# Tuning a nanobody against an Actinomycetes zinc-finger

The target is a zinc-finger protein from Actinomycetes, or possibly one domain of it. Its binding site is a helical surface that mixes acidic and hydrophobic side chains.

Target sequence: MTEPTSLTPDAIERLTADTEPWLSCDDCFEQVDAAVEGLLGSSAPLAEPLRVHLNGCGACLEEARSLAALIADEQELTPTDAVARLDGELAR

Starting nanobody: QLQLVESGGGLVQAGGSLRLSCTASGSTHRMGWFRQGPGKEREFVAYINVRSGRTFYADSVKGRFTISRDNAKNTLYLQMNSLKSEDTAVYYCAANDNPRSIFDVWGKGTRVTVSS

The two are predicted to dock like this:
């Protein structure tokens, strides 16, 4: 029913607003370096859209874990502790 | 098939400087340097996110080494200052070909020897 399903501007806004917390994998790439550094260095919580994405996307989660392990030394953590910090934040 | 070619290695006296280069044959998003000293495991040296310019360094080189990139030439650099004998290693350029990998492509390496 293409014509009867013409959405009002208000309905379109609600549908897009409901998906605003979603990140694409490209959006995740743009945020993940800074987010992991902030989490490990200053305990800054992950932005909710990123946390949701990482919990729902195995490939991006593995990217984030690898990054955490890579930069752990700079943050005075072991790779294992850095990954655990990330996993703990994701579990919230 | 992304390929990486390192250059700039050589013999240098302690306290000296060298600049390593790595030219990538195609687009990549994450690049870095690793090294492997005699009888040791390969270890991380430096990282750069090609799009954002964000960098990370191993503690052992922080303040002495600088990673940078010339995006127009698709070339990665490692400026190494205040070199020490423990910096002697084969240095490897690394990059990602798969956009979800941190590093999955490696160069053949360039040898750096720091003499006392």
């Amino acid at each position: 029913m293409t014509e009867p399903t013409s959405l009002t501007p208000d309905a379109i806004e609600r549908l897009t607003a409901d998906t605003e917390p979603w990140l694409s994998c490209d959006d995740c790439f743009e945020q993940v370096d800074a987010a992991v550094e902030g989490l490990l260095g200053s305990s800054a919580p992950l932005a909710e859209p990123l946390r949701v994405h990482l919990n729902g996307c195995g490939a991006c989660l593995e990217e984030a874990r690898s990054l955490a392990a890579l930069i752990a030394d700079e943050q005075e953590l072991t790779p294992t502790d850095a990954v655990a910090r990330l996993d703990g934040e994701l579990a919230r | 098939q992304l390929q990486l070619v390192e250059s700039g290695g050589g013999l240098v006296q302690a306290g000296g400087s060298l600049r390593l280069s790595c030219t990538a044959s195609g687009s990549t998003h994450r690049m870095g340097w690793f090294r492997q000293g005699p009888g040791k495991e390969r270890e991380f040296v430096a990282y750069i996110n090609v799009r954002s310019g964000r960098t990370f360094y191993a503690d052992s080189v922080k303040g002495r080494f600088t990673i940078s990139r010339d995006n127009a030439k698709n070339t990665l650099y490692l400026q190494m200052n205040s070199l020490k004998s423990e910096d002697t290693a084969v240095y490897y350029c690394a990059a990602n070909d798969n956009p979800r990998s941190i590093f999955d492509v490696w160069g053949k390496g360039t040898r750096v020897t720091v003499s006392s």

Residues are numbered sequentially along each chain, without an antibody numbering scheme. All structures and binding outcomes here are computed rather than measured.

One stretch of the target's site runs from Cys25 to Glu37 and sets Phe29 among Asp26, Glu30 and Asp33. Another runs from Ala59 to Glu74 and includes the hydrophobic Leu67, Leu70 and Ile71. Each trial mutates the template, meaning the best nanobody so far, and is compared with it. The starting nanobody is the first template.

## Trial 1: F56Y and R100Y

Together, F56Y and R100Y are predicted to destabilize the complex. The binder's Phe56 rests against target Glu37, Leu67, Ile71 and Glu74. Tyr56 keeps only Ile71 of these, while forming a hydrogen bond to the backbone of target Asp33. At binder position 100, tyrosine retains arginine's contact with target Cys25 but loses Ala59. This trial cannot separate the two effects, and the template stays.

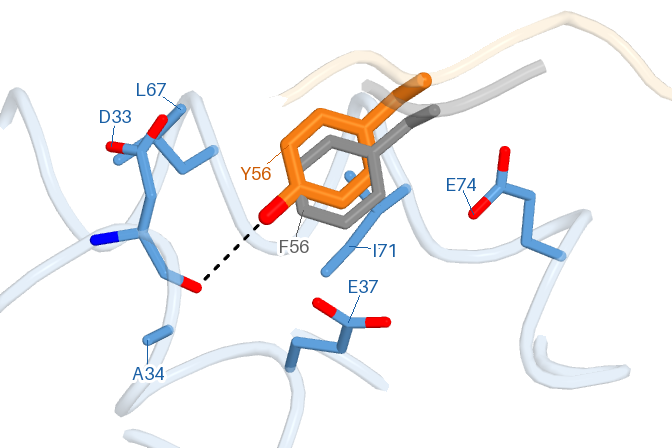
F56Y, with the old side chain in gray, the new one in orange, and target residues including Asp33, Leu67 and Ile71 in blue. The close-ups each come from a single predicted structure, whose polar contacts are dashed; the description keeps to bonds found in a majority of the models.

## Trial 2: F56Y

As a result of F56Y alone, predicted affinity decreases. The variant cannot be placed reliably, so its contacts are unknown. Tyrosine adds only a hydroxyl, which may be poorly accommodated beside the target's nonpolar Leu67 and Ile71. The template keeps Phe56.

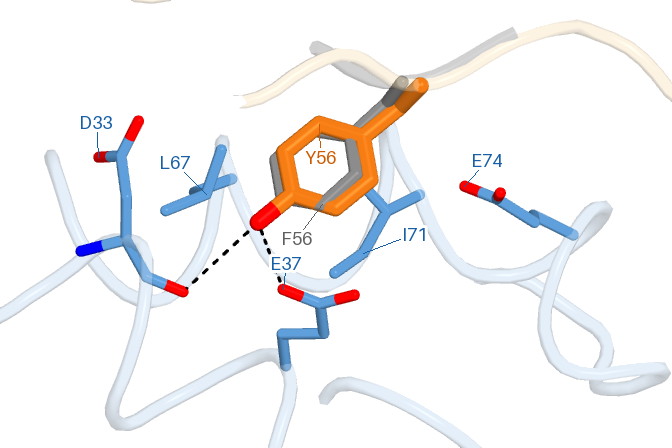
F56Y among target Glu37, Leu67, Ile71 and Glu74.

## Trial 3: H29P and R51N

Here H29P and R51N are examined, and modelled binding is greatly diminished. In the template, His29 and Arg51 both touch target Phe29, and Arg51 forms a salt bridge with target Glu30. The new geometry is uncertain. Asparagine lacks the charge for that bridge and proline may distort its loop, but neither can be singled out. Both are dropped.

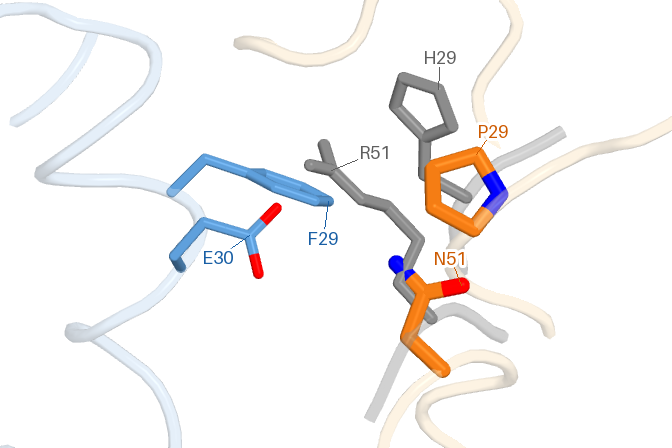
H29P and R51N with target Phe29 and Glu30.

## Trial 4: R51P

R51P destabilizes the modelled complex. No dependable structure emerges, but proline has neither the charge to pair with target Glu30 nor arginine's reach toward target Phe29. Those losses plausibly explain the result, and the template is unchanged.

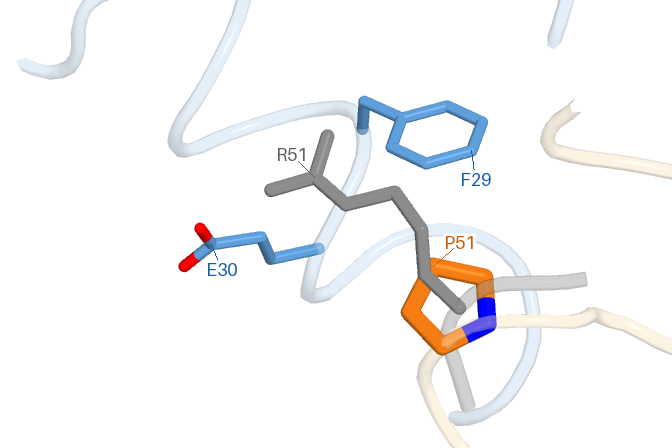
R51P beside target Phe29 and Glu30.

## Trial 5: I102N

With I102N, computed affinity falls. The binder's Ile102 lies against target Ser66 and Leu67, while the position of its replacement is unresolved. Burying an amide is costly without hydrogen-bond partners, so this patch probably prefers a hydrocarbon. The mutation is discarded.

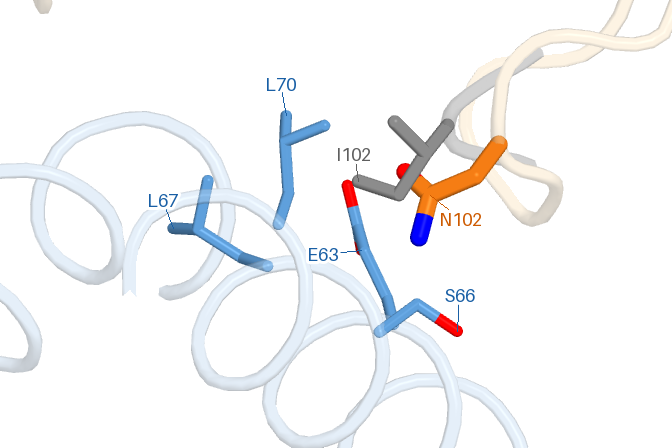
I102N near target Ser66, Leu67 and Leu70.

## Trial 6: R51W

This trial examines R51W, which sharply diminishes predicted binding. The new contacts cannot be established. Tryptophan cannot reproduce the salt bridge to target Glu30, and its rigid bulk may also fit badly where arginine lies along target Phe29. The template retains Arg51.

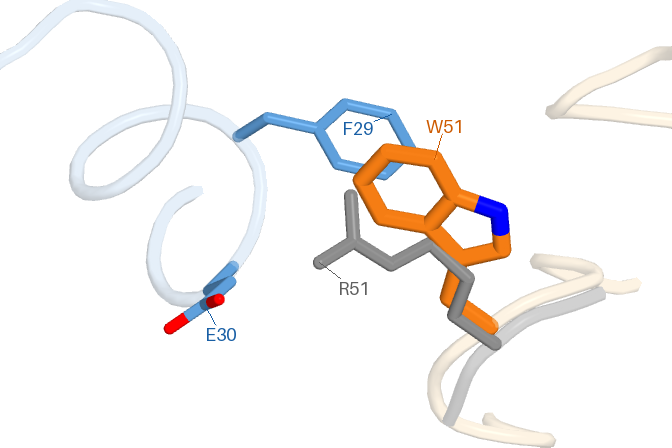
R51W with target Phe29 and Glu30.

## Trial 7: Y47D

Y47D is predicted to destabilize the complex severely. The binder's Tyr47 hydrogen-bonds to target Asp33 and packs against it, Leu67 and Leu70. The variant has no trustworthy placement, but chemistry suggests two problems: the ring that covers the leucines is gone, and a negative charge arrives near an acidic residue. Aspartate is rejected.

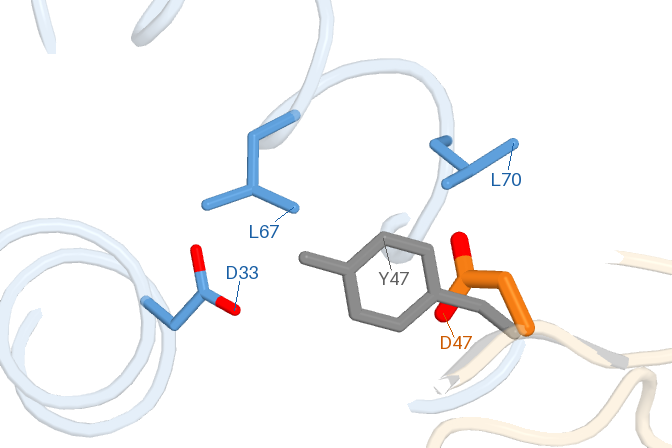
Y47D, laid onto the template's pose, with target Asp33, Leu67 and Leu70.

## Trial 8: R54G

As a result of R54G, expected affinity decreases. The binder's Arg54 lies across target Asp33 and Ala34 and forms a salt bridge with Glu37. How the variant sits is unclear. Glycine removes the whole side chain and loosens the backbone, so lost packing or added flexibility could matter as much as lost charge. The template stands.

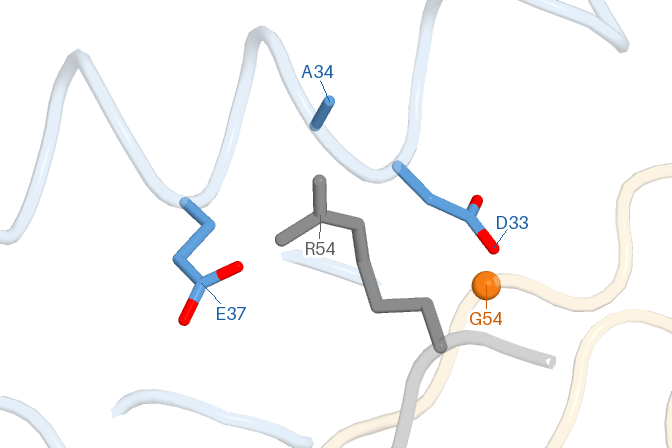
R54G near target Asp33, Ala34 and Glu37.

## Trial 9: Y47D and R54T

Here Y47D is paired with R54T, and computed binding is greatly diminished. The original side chains together engage target Asp33, Ala34, Glu37, Leu67 and Leu70, while their replacements cannot be located with confidence. Since Y47D causes a large loss by itself, this says little about threonine. Neither is kept.

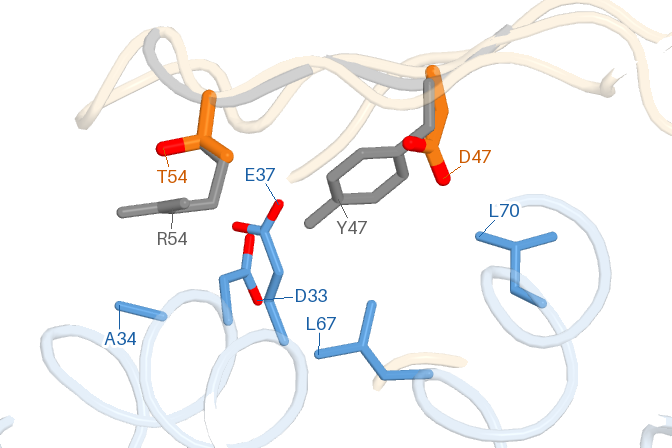
Y47D and R54T, laid onto the template's pose, with target Asp33, Ala34, Glu37, Leu67 and Leu70.

## Trial 10: H29F

H29F leaves the predicted stability of the complex about the same. The binder's new phenylalanine touches the target's Phe29 as histidine does, and binder Pro99 gains a contact with that same target residue. Either ring appears adequate, so the template keeps His29.

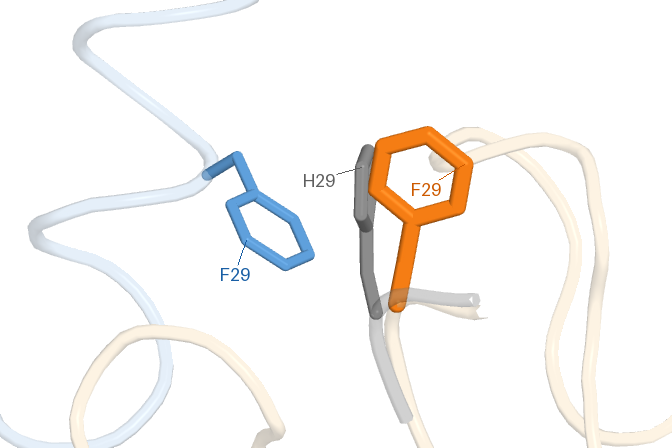
The binder's H29F beside the target's Phe29.

## Trial 11: R100Y

As a result of R100Y alone, predicted affinity increases. The binder's Arg100 contacts target Cys25 and Ala59, whereas Tyr100 contacts only Ala59, so the contacts do not explain the gain. The result does point to F56Y as the liability in trial 1, showing how one mutation can mask another. R100Y enters the template.

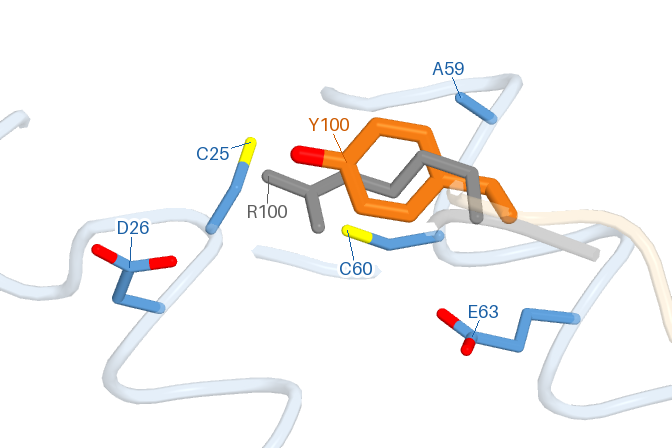
R100Y among target Cys25, Ala59, Cys60 and Glu63.

## Trial 12: N49H

Here N49H is examined, and modelled binding is essentially unaffected. Both side chains touch target Phe29 and Asp33, but histidine trades asparagine's hydrogen bond to Asp33 for one to the Phe29 backbone. Binder Arg51 gains packing against target Glu30, while binder Arg54 and Phe103 lose it against target Asp33 and Leu70, respectively. These changes may roughly cancel, and the template keeps Asn49.

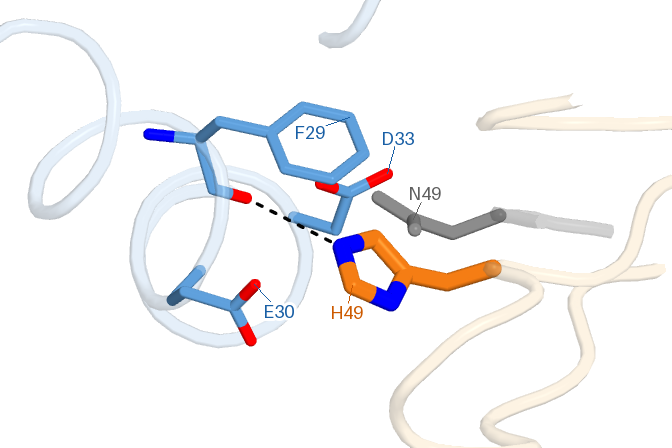
N49H with target Phe29, Glu30 and Asp33.

## Trial 13: S52T

S52T is predicted to stabilize the complex. The binder's Ser52 only grazes target Glu30, while Thr52 packs against it. Threonine keeps the hydroxyl and adds a methyl group, which probably fills a small gap. The template now carries S52T and R100Y.

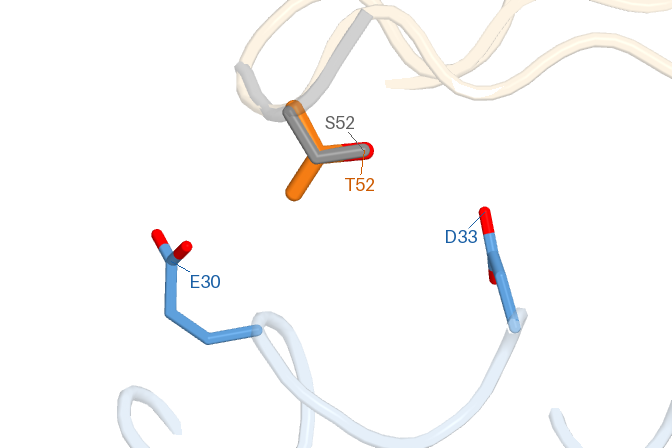
S52T beside target Glu30 and Asp33.

## Trial 14: R51Y

With R51Y, computed affinity decreases. In the current template, Arg51 forms salt bridges with target Asp26 and Glu30 and touches target Phe29. Tyrosine preserves the Phe29 contact but loses the bridges. Like the earlier replacements here, this suggests that positive charge matters, and the arginine stays.

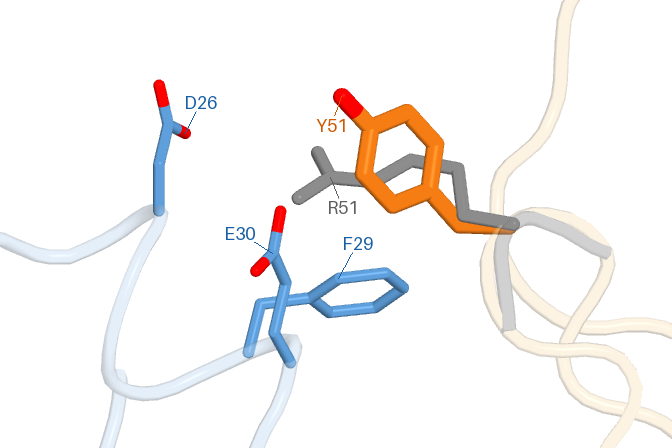
R51Y with target Asp26, Phe29 and Glu30.

## Trial 15: I102L

This trial examines I102L, which enhances predicted binding. Leucine keeps isoleucine's contacts with target Ser66 and Leu67 and also reaches Leu70. Elsewhere, binder Arg30 gains packing against target Glu63, and binder Tyr47 loses it against target Leu67. Leucine is the same size as isoleucine but branches farther from the backbone, so the benefit probably comes from shape. I102L joins the template.

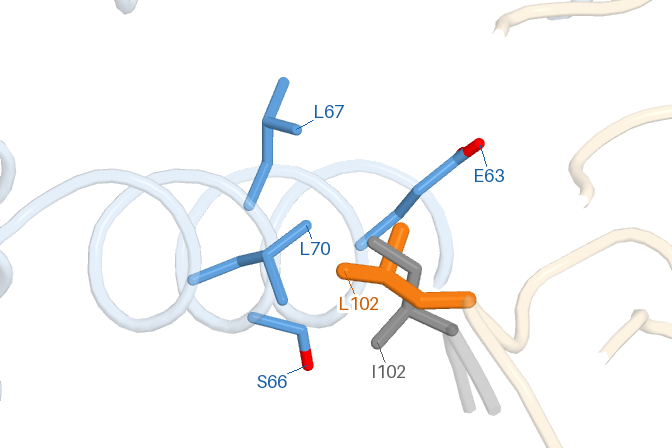
I102L near target Ser66, Leu67 and Leu70.

## Trial 16: R30K and N49R

R30K and N49R together strongly destabilize the modelled complex. The binder's Arg30 forms salt bridges with target Asp33 and Glu63, its Asn49 hydrogen-bonds to that same aspartate, and both touch target Phe29. No reliable arrangement is found for the variant. Lysine may fail to span both acids, or the larger Arg49 may crowd the interface. The two causes cannot be separated, and neither mutation is kept.

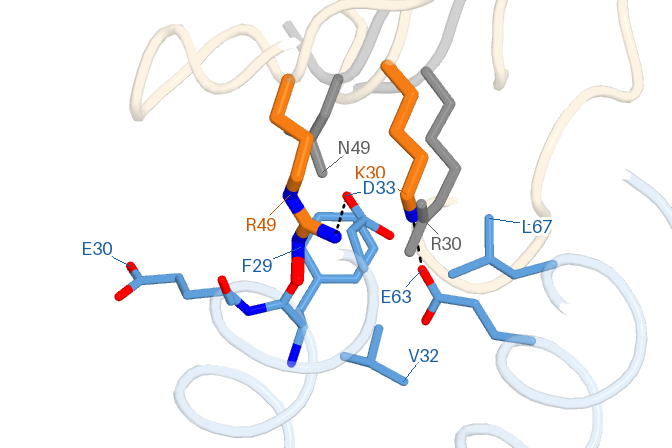
R30K and N49R among target Phe29, Asp33 and Glu63.

## Trial 17: Y47H and R54I

As a result of Y47H and R54I, predicted affinity increases. The binder's His47 keeps tyrosine's contact with target Leu70 but gives up the hydrogen bond and packing with Asp33. Its Ile54 still covers target Asp33 and Ala34, without arginine's salt bridge to Glu37. Binder Asn49 gains packing against target Asp33, while binder Arg30 and Leu102 lose it against target Glu63 and Leu67, respectively.

These changes are mostly losses and do not explain the improvement, nor can either mutation take the credit alone. Unlike Y47D and R54G, however, they preserve a ring at position 47 and packing at 54, which may be why they are tolerated. Both are carried forward.

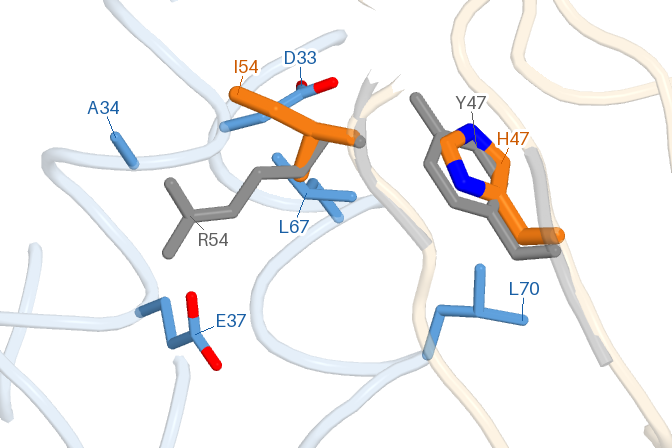
Y47H and R54I with target Asp33, Ala34, Glu37 and Leu70.

## The final design

The best design combines Y47H, S52T, R54I, R100Y and I102L. It is predicted to bind far better than the starting nanobody, and its interface is modelled with confidence.

Final sequence: QLQLVESGGGLVQAGGSLRLSCTASGSTHRMGWFRQGPGKEREFVAHINVRTGITFYADSVKGRFTISRDNAKNTLYLQMNSLKSEDTAVYYCAANDNPYSLFDVWGKGTRVTVSS

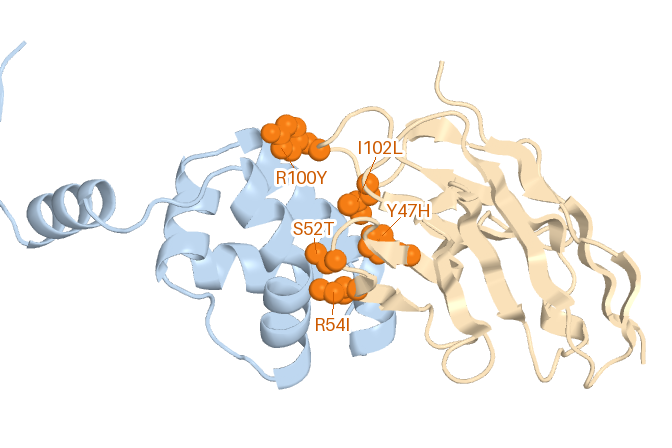
The whole final complex, with the target in pale blue, the binder in pale orange, and side chains that differ from the start as orange spheres.

## What this target wants from a binder

The predictions favor positive charge facing the acids around target Phe29. Binder Arg51 pairs with target Asp26 and Glu30, and binder Arg30 with target Asp33 and Glu63, while binder Asn49 adds a hydrogen bond to Asp33. The evidence is clearest for Arg51. Histidine serves about equally well at binder position 49, as does phenylalanine at 29.

Over the target's Leu67, Leu70 and Ile71, the predictions favor rings and nonpolar side chains: the binder's Phe56, Leu102 and a ring at 47, alongside the untested Phe44 and Phe103. Elsewhere on the binder they favor Thr52 against target Glu30, Tyr100 by target Cys25, Ala59 and Cys60, and a side chain at 54 that covers target Asp33 and Ala34. Isoleucine there is supported only in combination with His47.

The predictions argue against removing the binder's Arg51, placing aspartate at 47 or glycine at 54, adding polar groups at 56 or 102, and combining R30K with N49R.